The target was the major tail protein: MKDYTYTIEVKGKTKKKTVLTFFYKGEKFGTRTSTKPPEAFEAYAVVEEPGQAPGILAVGKIKTCEQNTREMNNFYSRTGRQEKAFTILLK

The starting antibody Fv, numbered sequentially along its heavy (H:) and light (L:) chains, was: VH: EVQLQQSGAELVKPGASVKLSCTSSGFTSNFYFMQWVKQRPEEGLEWIGRIFHNTGRTKYDPKFQGKATITVDTSSNTAYLQLNSLTSEDTALYYCTREDFSSFIAFEYWGQGTLVTVSA VL: DIQMTQSPASLSASVGETVTITCRASGNINSFLSWFQQKQGKSPQLLVYSASKLVDGVPSRFSGSGSGTQYSLKINSLQPEDFGTYYCQHTYGSTITFGGGTKLEIK

This is the structural model for those sequences.
């Protein structure tokens, strides 16, 4: 959470698109492009694995990200995996 | 009715590469790991690695780092296993197997297996 | 990485006998262990997960037990359809490891 940052940019002149870029400890680990406006994106969810860069699990509504996070953490727990998932609010 | 359909048998020469496929159908969720497992004759099962379907993130057993590359085409629900620099030790049956994150059971669904034969 | 040592490598038994197959882990795997049966020419099929939980439809003559580093699969009153190869497998930690397998032959 403390090491996670992001940017949101609107690009294009006539057909605008939203570009989200995600960073962990200053290193880019993911990007997402959408025709939805920036206000449509409330949160994102990440997965962390030992020895790997984080991954994007979901981007969008808080409820969806939290549901995916819970589902992944339940799966990791019941199978003995060391991976973790987190939901991070935008703004 | 759920099904994992794997591509057909491969006969290849040493030094070549091969790309195997595994297609999911009938599943209600696209939120899963696809795993790949090797079985040499009389040698048992070896985990190769897995891919997170939605994210494309991979994890490999260290023995297969550089030998295997796992990829996914999310639009067709198809995972791929590429094997590089083939030798006789790569002659084996290769299974895909699926872990749905909403399921309480790991490795529940298996493909039929793809035989790869490496022959000079 | 946690290694799995499965024993015996092969086993011959008669219909009606009770057999036990064991797996030892080189470190604690906290009961995140599964048992698979593989019949000749077929894909592996899951029998037991979480060390002791039977998959729906698996006959009750199969049972799994153990904790920590030591786990067992017991088959009471063997039937002709029980022959094949049995594998243990753990998912604990960063990687997945299968045991070496036990070939069960019915006399």
């Amino acid at each position: 959470m403390k090491d996670y940052t992001y940017t949101i940019e609107v690009k294009g002149k006539t057909k605008k698109k939203t570009v989200l870029t995600f960073f962990y400890k200053g290193e880019k680990f993911g990007t997402r492009t959408s025709t939805k406006p920036p206000e449509a994106f409330e949160a994102y969810a990440v997965v962390e694995e030992p020895g790997q860069a984080p991954g994007i699990l979901a981007v969008g509504k808080i409820k969806t990200c939290e549901q995916n996070t819970r589902e992944m953490n339940n799966f990791y727990s019941r199978t003995g995996r060391q991976e973790k998932a987190f939901t991070i609010l935008l703004k | 009715e759920v099904q994992l359909q794997q591509s057909g048998a491969e006969l290849v020469k040493p030094g070549a590469s091969v790309k195997l496929s595994c297609t999911s159908s009938g599943f209600t969720s696209n939120f899963y790991f696809m795993q790949w497992v090797k079985q040499r004759p009389e040698e048992g099962l070896e985990w190769i690695g897995r891919i997170f379907h939605n994210t494309g993130r991979t994890k490999y057993d260290p023995k297969f780092q550089g030998k295997a590359t796992i990829t996914v085409d999310t639009s067709s629900n198809t995972a791929y296993l590429q094997l590089n620099s083939l030798t006789s030790e790569d002659t084996a049956l290769y299974y895909c197997t699926r872990e749905d994150f909403s399921s309480f059971i790991a490795f529940e669904y298996w493909g039929q297996g793809t035989l790869v034969t490496v022959s000079a | 990485d946690i290694q799995m040592t499965q024993s015996p490598a092969s086993l011959s038994a008669s219909v009606g006998e009770t057999v036990t197959i064991t797996c030892r882990a080189s470190g604690n795997i906290n009961s995140f262990l599964s048992w698979f049966q593989q019949k000749q020419g077929k894909s592996p099929q899951l029998l037991v997960y979480s060390a002791s939980k039977l998959v729906d439809g698996v006959p009750s003559r199969f049972s799994g037990s153990g904790s920590g580093t030591q786990y067992s699969l017991k088959i009471n009153s063997l039937q002709p359809e029980d022959f094949g190869t049995y594998y243990c497998q753990h998912t604990y930690g960063s990687t997945i490891t299968f045991g070496g397998g036990t070939k069960l032959e019915i006399k």

Everything said here about structures and binding came from computational prediction rather than measurement.

The first mutant carried H:F31K in CDR-H1, where H:Phe31 had rested against the target's Leu57 and its helix residues Asn68, Glu71 and Met72 (target residues take no prefix). Predicted binding was stronger, and this mutant became the parent. H:Lys31 formed a hydrogen bond to Asn68 and a salt bridge with Glu71. A charged amine probably suited this polar side of the helix better than a nonpolar ring.

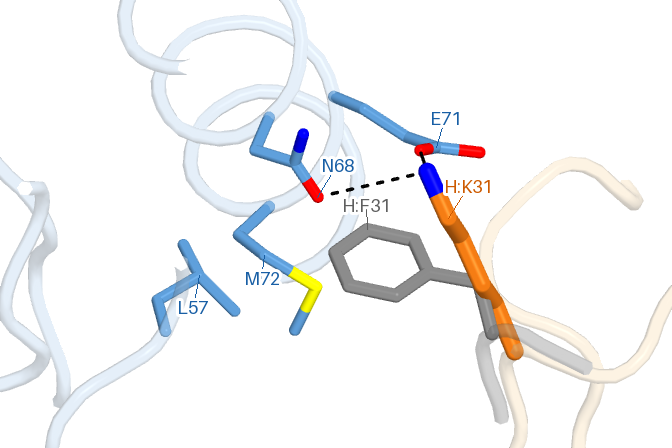
H:F31K beside Leu57, Asn68, Glu71 and Met72, with the old side chain gray, the new one orange and target residues blue. Each close-up shows one of several predicted models, with close polar atoms joined by dashes; the text goes by what most predictions agree on, which may be fewer bonds.

Next came H:F104I in CDR-H3 and L:Y92F in CDR-L3. H:Phe104 had lain against Arg78, and L:Tyr92 against Gly80. Predicted binding was essentially unchanged, so the parent stayed. H:Ile104 only grazed Arg78, while L:Phe92 kept the Gly80 contact. Neither the heavy-chain ring nor the light-chain hydroxyl appeared essential.

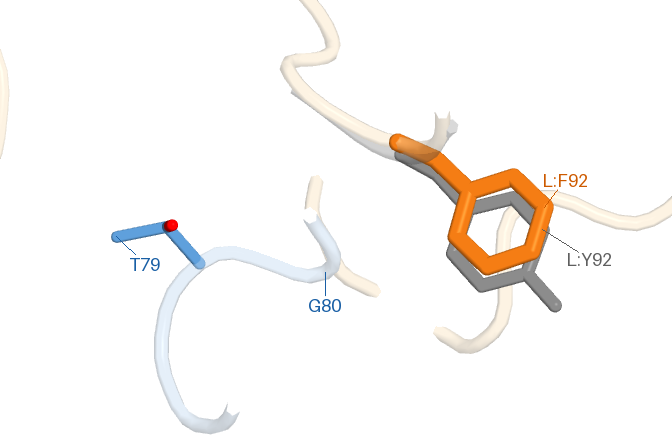
L:Y92F beside the target's Thr79 and Gly80.

H:R50S and H:F52M were paired in CDR-H2. H:Arg50 had formed salt bridges with Glu49 and Glu83, and H:Phe52 had covered Leu57 and Met72. The mutant matched the parent in predicted binding and was set aside. H:Ser50 made no lasting contact, H:Met52 merely brushed Leu57, Met72 and Tyr76, and H:Arg57 lost its own bridge to Glu49. A new salt bridge from H:Lys59 to Glu83, with added packing by H:Phe33 and H:Thr55, may have offset the losses.

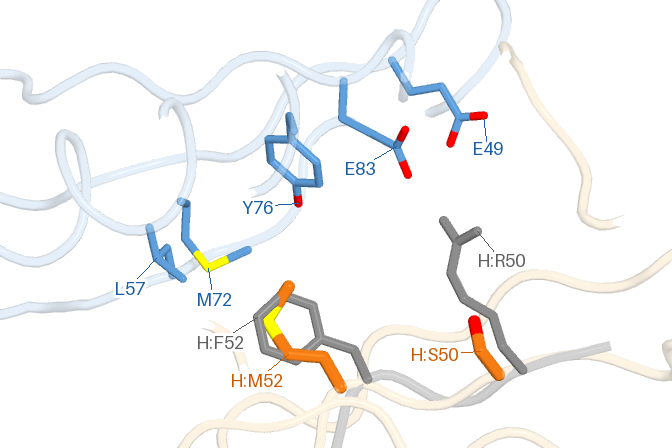
H:F52M and H:R50S with Glu49, Leu57, Met72, Tyr76 and Glu83.

L:S94T changed a CDR-L3 serine that had only just reached Gln82. It made no appreciable difference to predicted binding and was not kept. L:Thr94 leaned on Pro50, and L:Gly93 gained a backbone hydrogen bond with Gln82, but these loop contacts apparently added little.

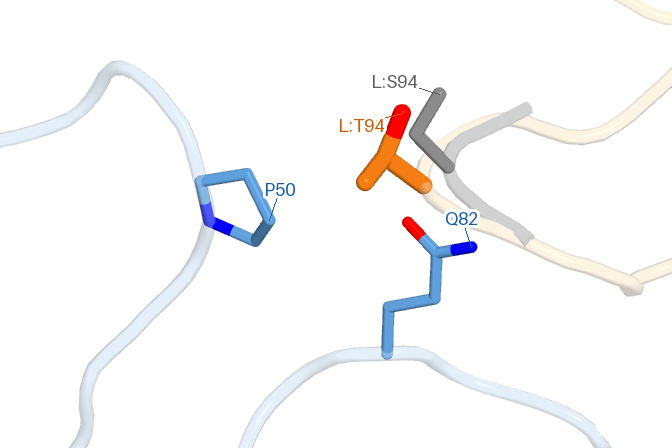
L:S94T near the target's Pro50 and Gln82.

Another mutant combined H:F101L, H:F104L and L:S94N. In CDR-H3, H:Phe101 had packed against Met72 and Phe75, with a backbone hydrogen bond to Arg78. H:Phe104 had contacted Arg78, and L:Ser94 had grazed Gln82. Predicted binding held level, leaving the parent in place. H:Leu101 preserved the old contacts and added Glu71, H:Leu104 drew back from Arg78, and L:Asn94 made a backbone hydrogen bond to Arg81. An aliphatic side chain seemed adequate at H:101.

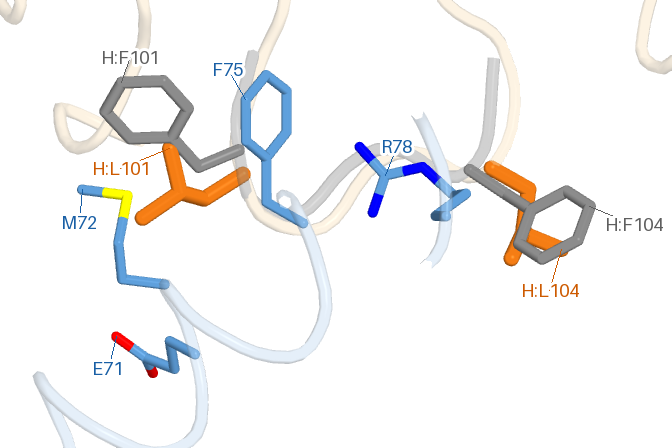
H:F101L and H:F104L along Glu71, Met72, Phe75 and Arg78.

H:K31S and H:F101W replaced the lysine bonded to Asn68 and Glu71 and the ring lying on Met72 and Phe75. Predicted binding was much weaker, and both changes were dropped. H:Ser31 had no stable contact, while H:Trp101 spread across Leu57, Asn68, Glu71, Met72 and Phe75 without the backbone bond to Arg78. Losing the lysine's polar bonds, displacing the loop with a bulky indole, or both could have been responsible.

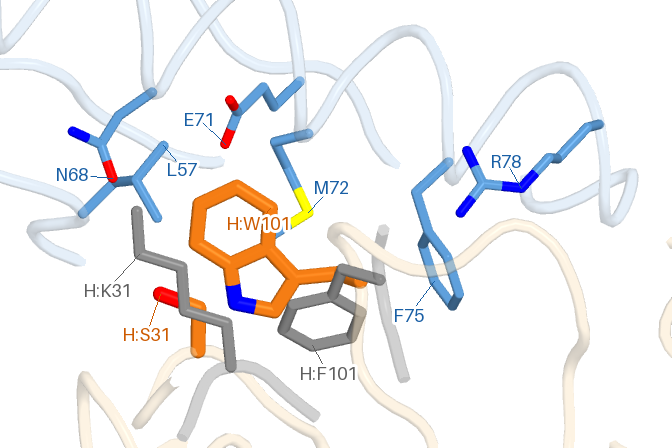
H:F101W and H:K31S with Leu57, Asn68, Glu71, Met72, Phe75 and Arg78.

H:R57Q in CDR-H2 was tried with H:F101V. H:Arg57 had formed a salt bridge with Glu49, hydrogen-bonded to Gln52 and the backbone of Ala53 and Pro54, and touched Gly55. H:Phe101 had sat on Met72 and Phe75. The pair gave stronger predicted binding and was carried forward. H:Gln57 bonded to the backbone of Val47 and Ala53 and fitted against Val47, Gln52 and Gly55. H:Val101 retained the helix packing and the Arg78 bond, although L:Thr91 lost its contacts with Thr79 and Arg81. An amide, able to both donate and accept hydrogen bonds, may have matched the exposed backbone better, but its effect could not be separated from the valine's.

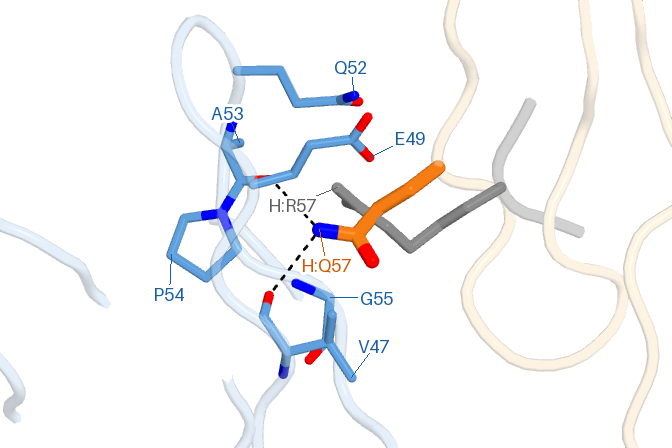
H:R57Q among Val47, Glu49, Gln52, Ala53, Pro54 and Gly55.

On that parent, H:F33Y in CDR-H1 was combined with L:G93K in CDR-L3. H:Phe33 had contacted Met72 and Phe75, and L:Gly93 had shared a backbone hydrogen bond with Gly80. Binding was predicted to be stronger, making this the new parent. H:Tyr33 nestled against Phe75, Tyr76 and Arg81 and hydrogen-bonded to Tyr76. L:Lys93 kept the Gly80 bond and reached Gln82, while L:Ser94 gained a hydrogen bond to Glu83. Either change could have helped, one by adding a polar anchor to a ring and the other by supplying a side chain where there had been none.

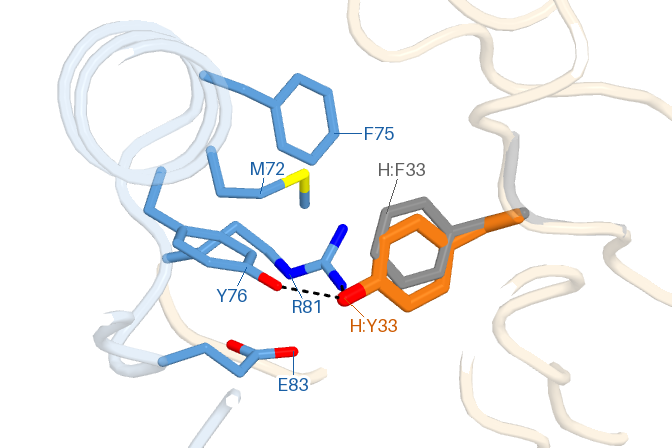
H:F33Y with Met72, Phe75, Tyr76, Arg81 and Glu83.

H:S102K and L:S94G followed. H:Ser102, in CDR-H3, had lightly touched Glu71 and Arg78, and L:Ser94 had bonded to Glu83. With predicted binding about the same, neither was retained. H:Lys102 formed a salt bridge with Glu71, while L:Gly94 skimmed Gly80 and Arg81. The gain and loss may have cancelled, or Glu71, already paired with H:Lys31, may have had little more to offer.

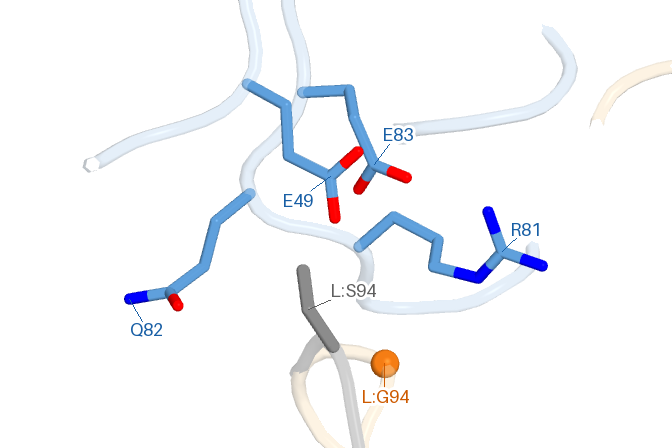
L:S94G near Glu49, Arg81, Gln82 and Glu83.

The next mutant joined H:H53N and H:N54V in CDR-H2 with H:F104L. H:His53 had made no consistent contact, H:Asn54 had brushed Ile56, and H:Phe104 had rested on Arg78. Predicted binding came out stronger, and all three changes passed into the parent. H:Val54 settled on Leu57, H:Asn53 remained unengaged, and H:Leu104 scarcely met Arg78. H:Thr55 also gained packing with Val47, as did H:Lys31 with Glu71. Better nonpolar coverage of the target's strands was a plausible reason, though no change was tested alone.

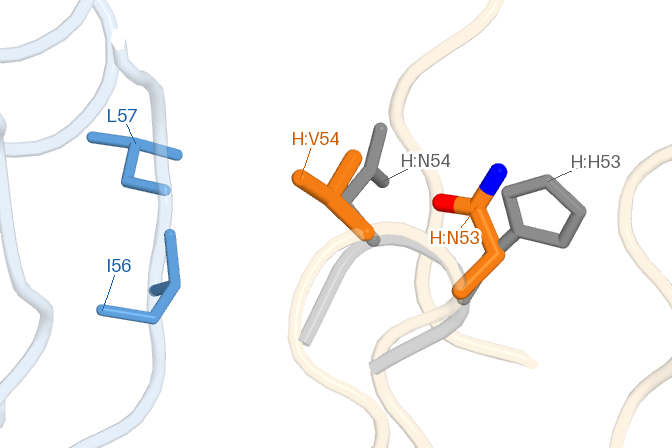
H:N54V and H:H53N beside Ile56 and Leu57.

H:L104W and L:S94L enlarged two residues that had made only glancing contacts, H:Leu104 with Arg78 and L:Ser94 with Glu49 and Gln82. Predicted binding hardly moved, and the parent stood. H:Trp104 lay against Arg78, and L:Leu94 against Glu49, Pro50, Gln82 and Glu83, but H:Arg50 lost its Glu49 salt bridge. Nonpolar bulk among these mostly polar residues may have cost as much as it gave.

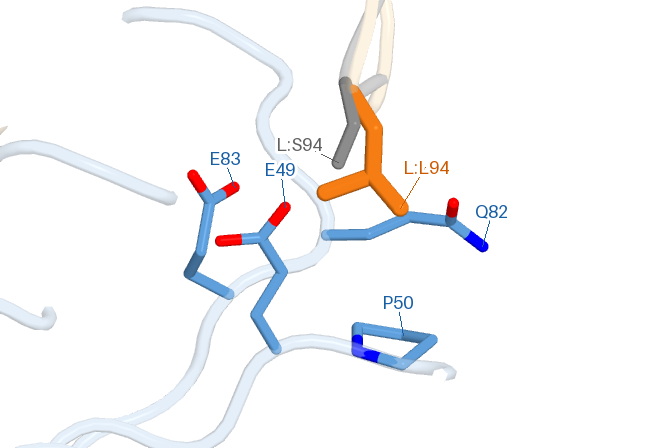
L:S94L among Glu49, Pro50, Gln82 and Glu83.

L:F32Y in CDR-L1 came with L:K93I. L:Phe32 had covered Thr79 and Gly80, and L:Lys93 had held the backbone bond to Gly80. The mutant was predicted to bind about as well as the parent and went no further. L:Tyr32 added a hydrogen bond to the Ser77 backbone and packing with Arg78. L:Ile93 kept the Gly80 bond and contacted Gln82. The contacts did not explain the lack of gain.

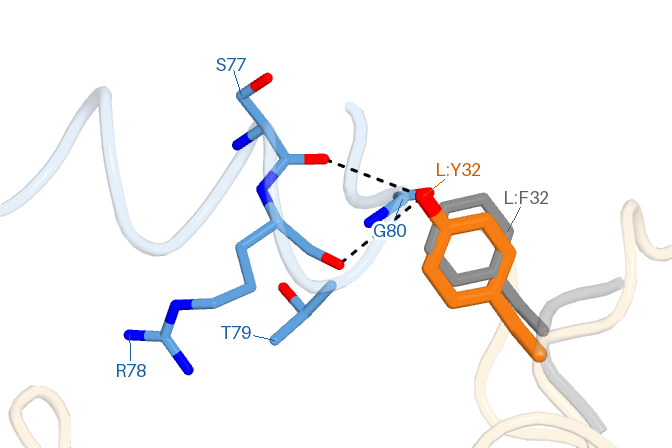
L:F32Y beside Ser77, Arg78, Thr79 and Gly80.

H:F52S and H:T55F moved an aromatic ring along CDR-H2. H:Phe52 had packed against Leu57 and Met72, and H:Thr55 against Val47 and Gly55. Weaker predicted binding resulted, so the parent was kept. H:Ser52 lost touch with the target, while H:Phe55 reached Leu57 and Met72 as well as Val47 and Gly55. H:Gln57 no longer packed against Val47, nor H:Lys31 against Glu71. A ring arriving from H:55 seemed a poor substitute for a hydrophobic side chain at H:52, though either change could have caused the loss.

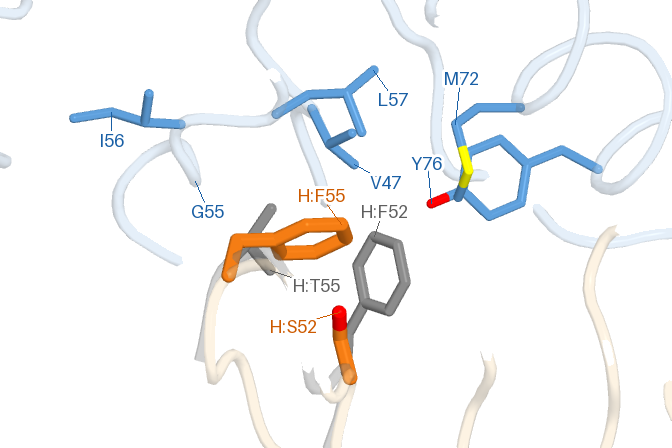
H:T55F and H:F52S with Val47, Gly55, Ile56, Leu57, Met72 and Tyr76.

H:S103T and H:F107W in CDR-H3 were tested with L:S94G. H:Ser103 had made a backbone hydrogen bond to Arg78, H:Phe107 had lacked any regular contact, and L:Ser94 had grazed Glu49 and Gln82. Predicted binding remained comparable, and the changes were not adopted. H:Thr103 kept the bond, H:Trp107 stayed off the target, and L:Gly94 brushed Gly80 and Arg81. These side chains probably contributed little directly.

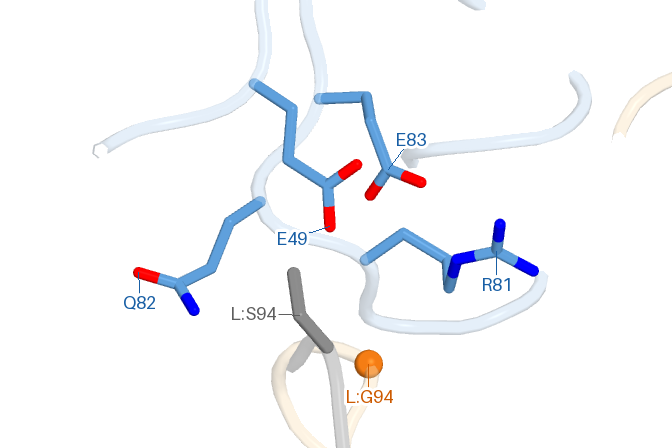
L:S94G with the target's Glu49, Arg81, Gln82 and Glu83.

H:R50S was then paired with H:T55V. H:Arg50 had bridged Glu49 and Glu83 while lying against the like-charged Arg81, and H:Thr55 had contacted Val47 and Gly55. This mutant bound more weakly in the prediction and was discarded. H:Val55 kept the threonine's contacts, but H:Ser50 held none, and H:Gln57 lost its packing with Val47 and Gly55. The missing salt bridges were a likely cause, since H:Lys59 gained no bridge to Glu83 as it had when H:R50S was tolerated earlier. An effect of the valine could not be excluded.

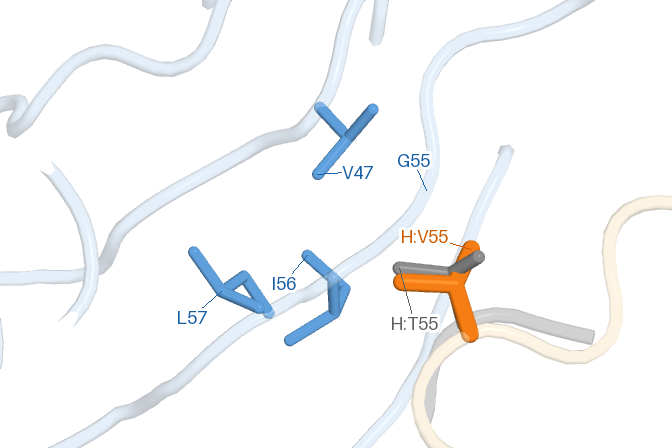
H:T55V beside Val47, Gly55, Ile56 and Leu57.

The best design was therefore the standing parent, which carried H:F31K, H:F33Y, H:H53N, H:N54V, H:R57Q, H:F101V, H:F104L and L:G93K. Its predicted binding was far stronger than that of the starting Fv, and its interface was modelled with confidence.

Its sequence was: VH: EVQLQQSGAELVKPGASVKLSCTSSGFTSNKYYMQWVKQRPEEGLEWIGRIFNVTGQTKYDPKFQGKATITVDTSSNTAYLQLNSLTSEDTALYYCTREDVSSLIAFEYWGQGTLVTVSA VL: DIQMTQSPASLSASVGETVTITCRASGNINSFLSWFQQKQGKSPQLLVYSASKLVDGVPSRFSGSGSGTQYSLKINSLQPEDFGTYYCQHTYKSTITFGGGTKLEIK

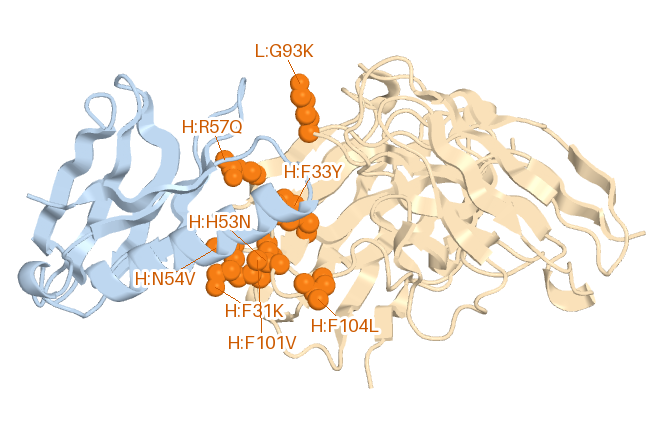
The final complex, with the target pale blue, the binder pale orange and side chains that differ from the start as orange spheres.

Overall, the predictions favored a hydrophobic center with matched polar groups around it. Against the target's helix, they favored lysine at H:31 for Asn68 and Glu71, the only gain traced to a single change, along with tyrosine at H:33 for Phe75 and Tyr76 and a modest hydrophobic residue at H:101 for Met72 and Phe75. On the strands, they favored nonpolar H:52 and H:54 over Leu57, a small threonine at H:55, and an amide at H:57 for the backbone of Val47 and Ala53. The target's loop charges were met by H:Arg50, facing Glu49 and Glu83, and by the never-varied H:Glu99, facing Arg81. Aromatic rings at L:32 and L:92 covered Gly80, and backbone bonds from H:58, H:101, H:103 and L:93 completed the interface.

The combinations to avoid, by these predictions, were serine at H:31 with tryptophan at H:101, serine at H:52 with phenylalanine at H:55, and serine at H:50 with valine at H:55. Each stripped a contacting position of its long or bulky side chain. Positions H:104 and L:94 accepted varied residues, and extra contacts there brought no clear predicted benefit.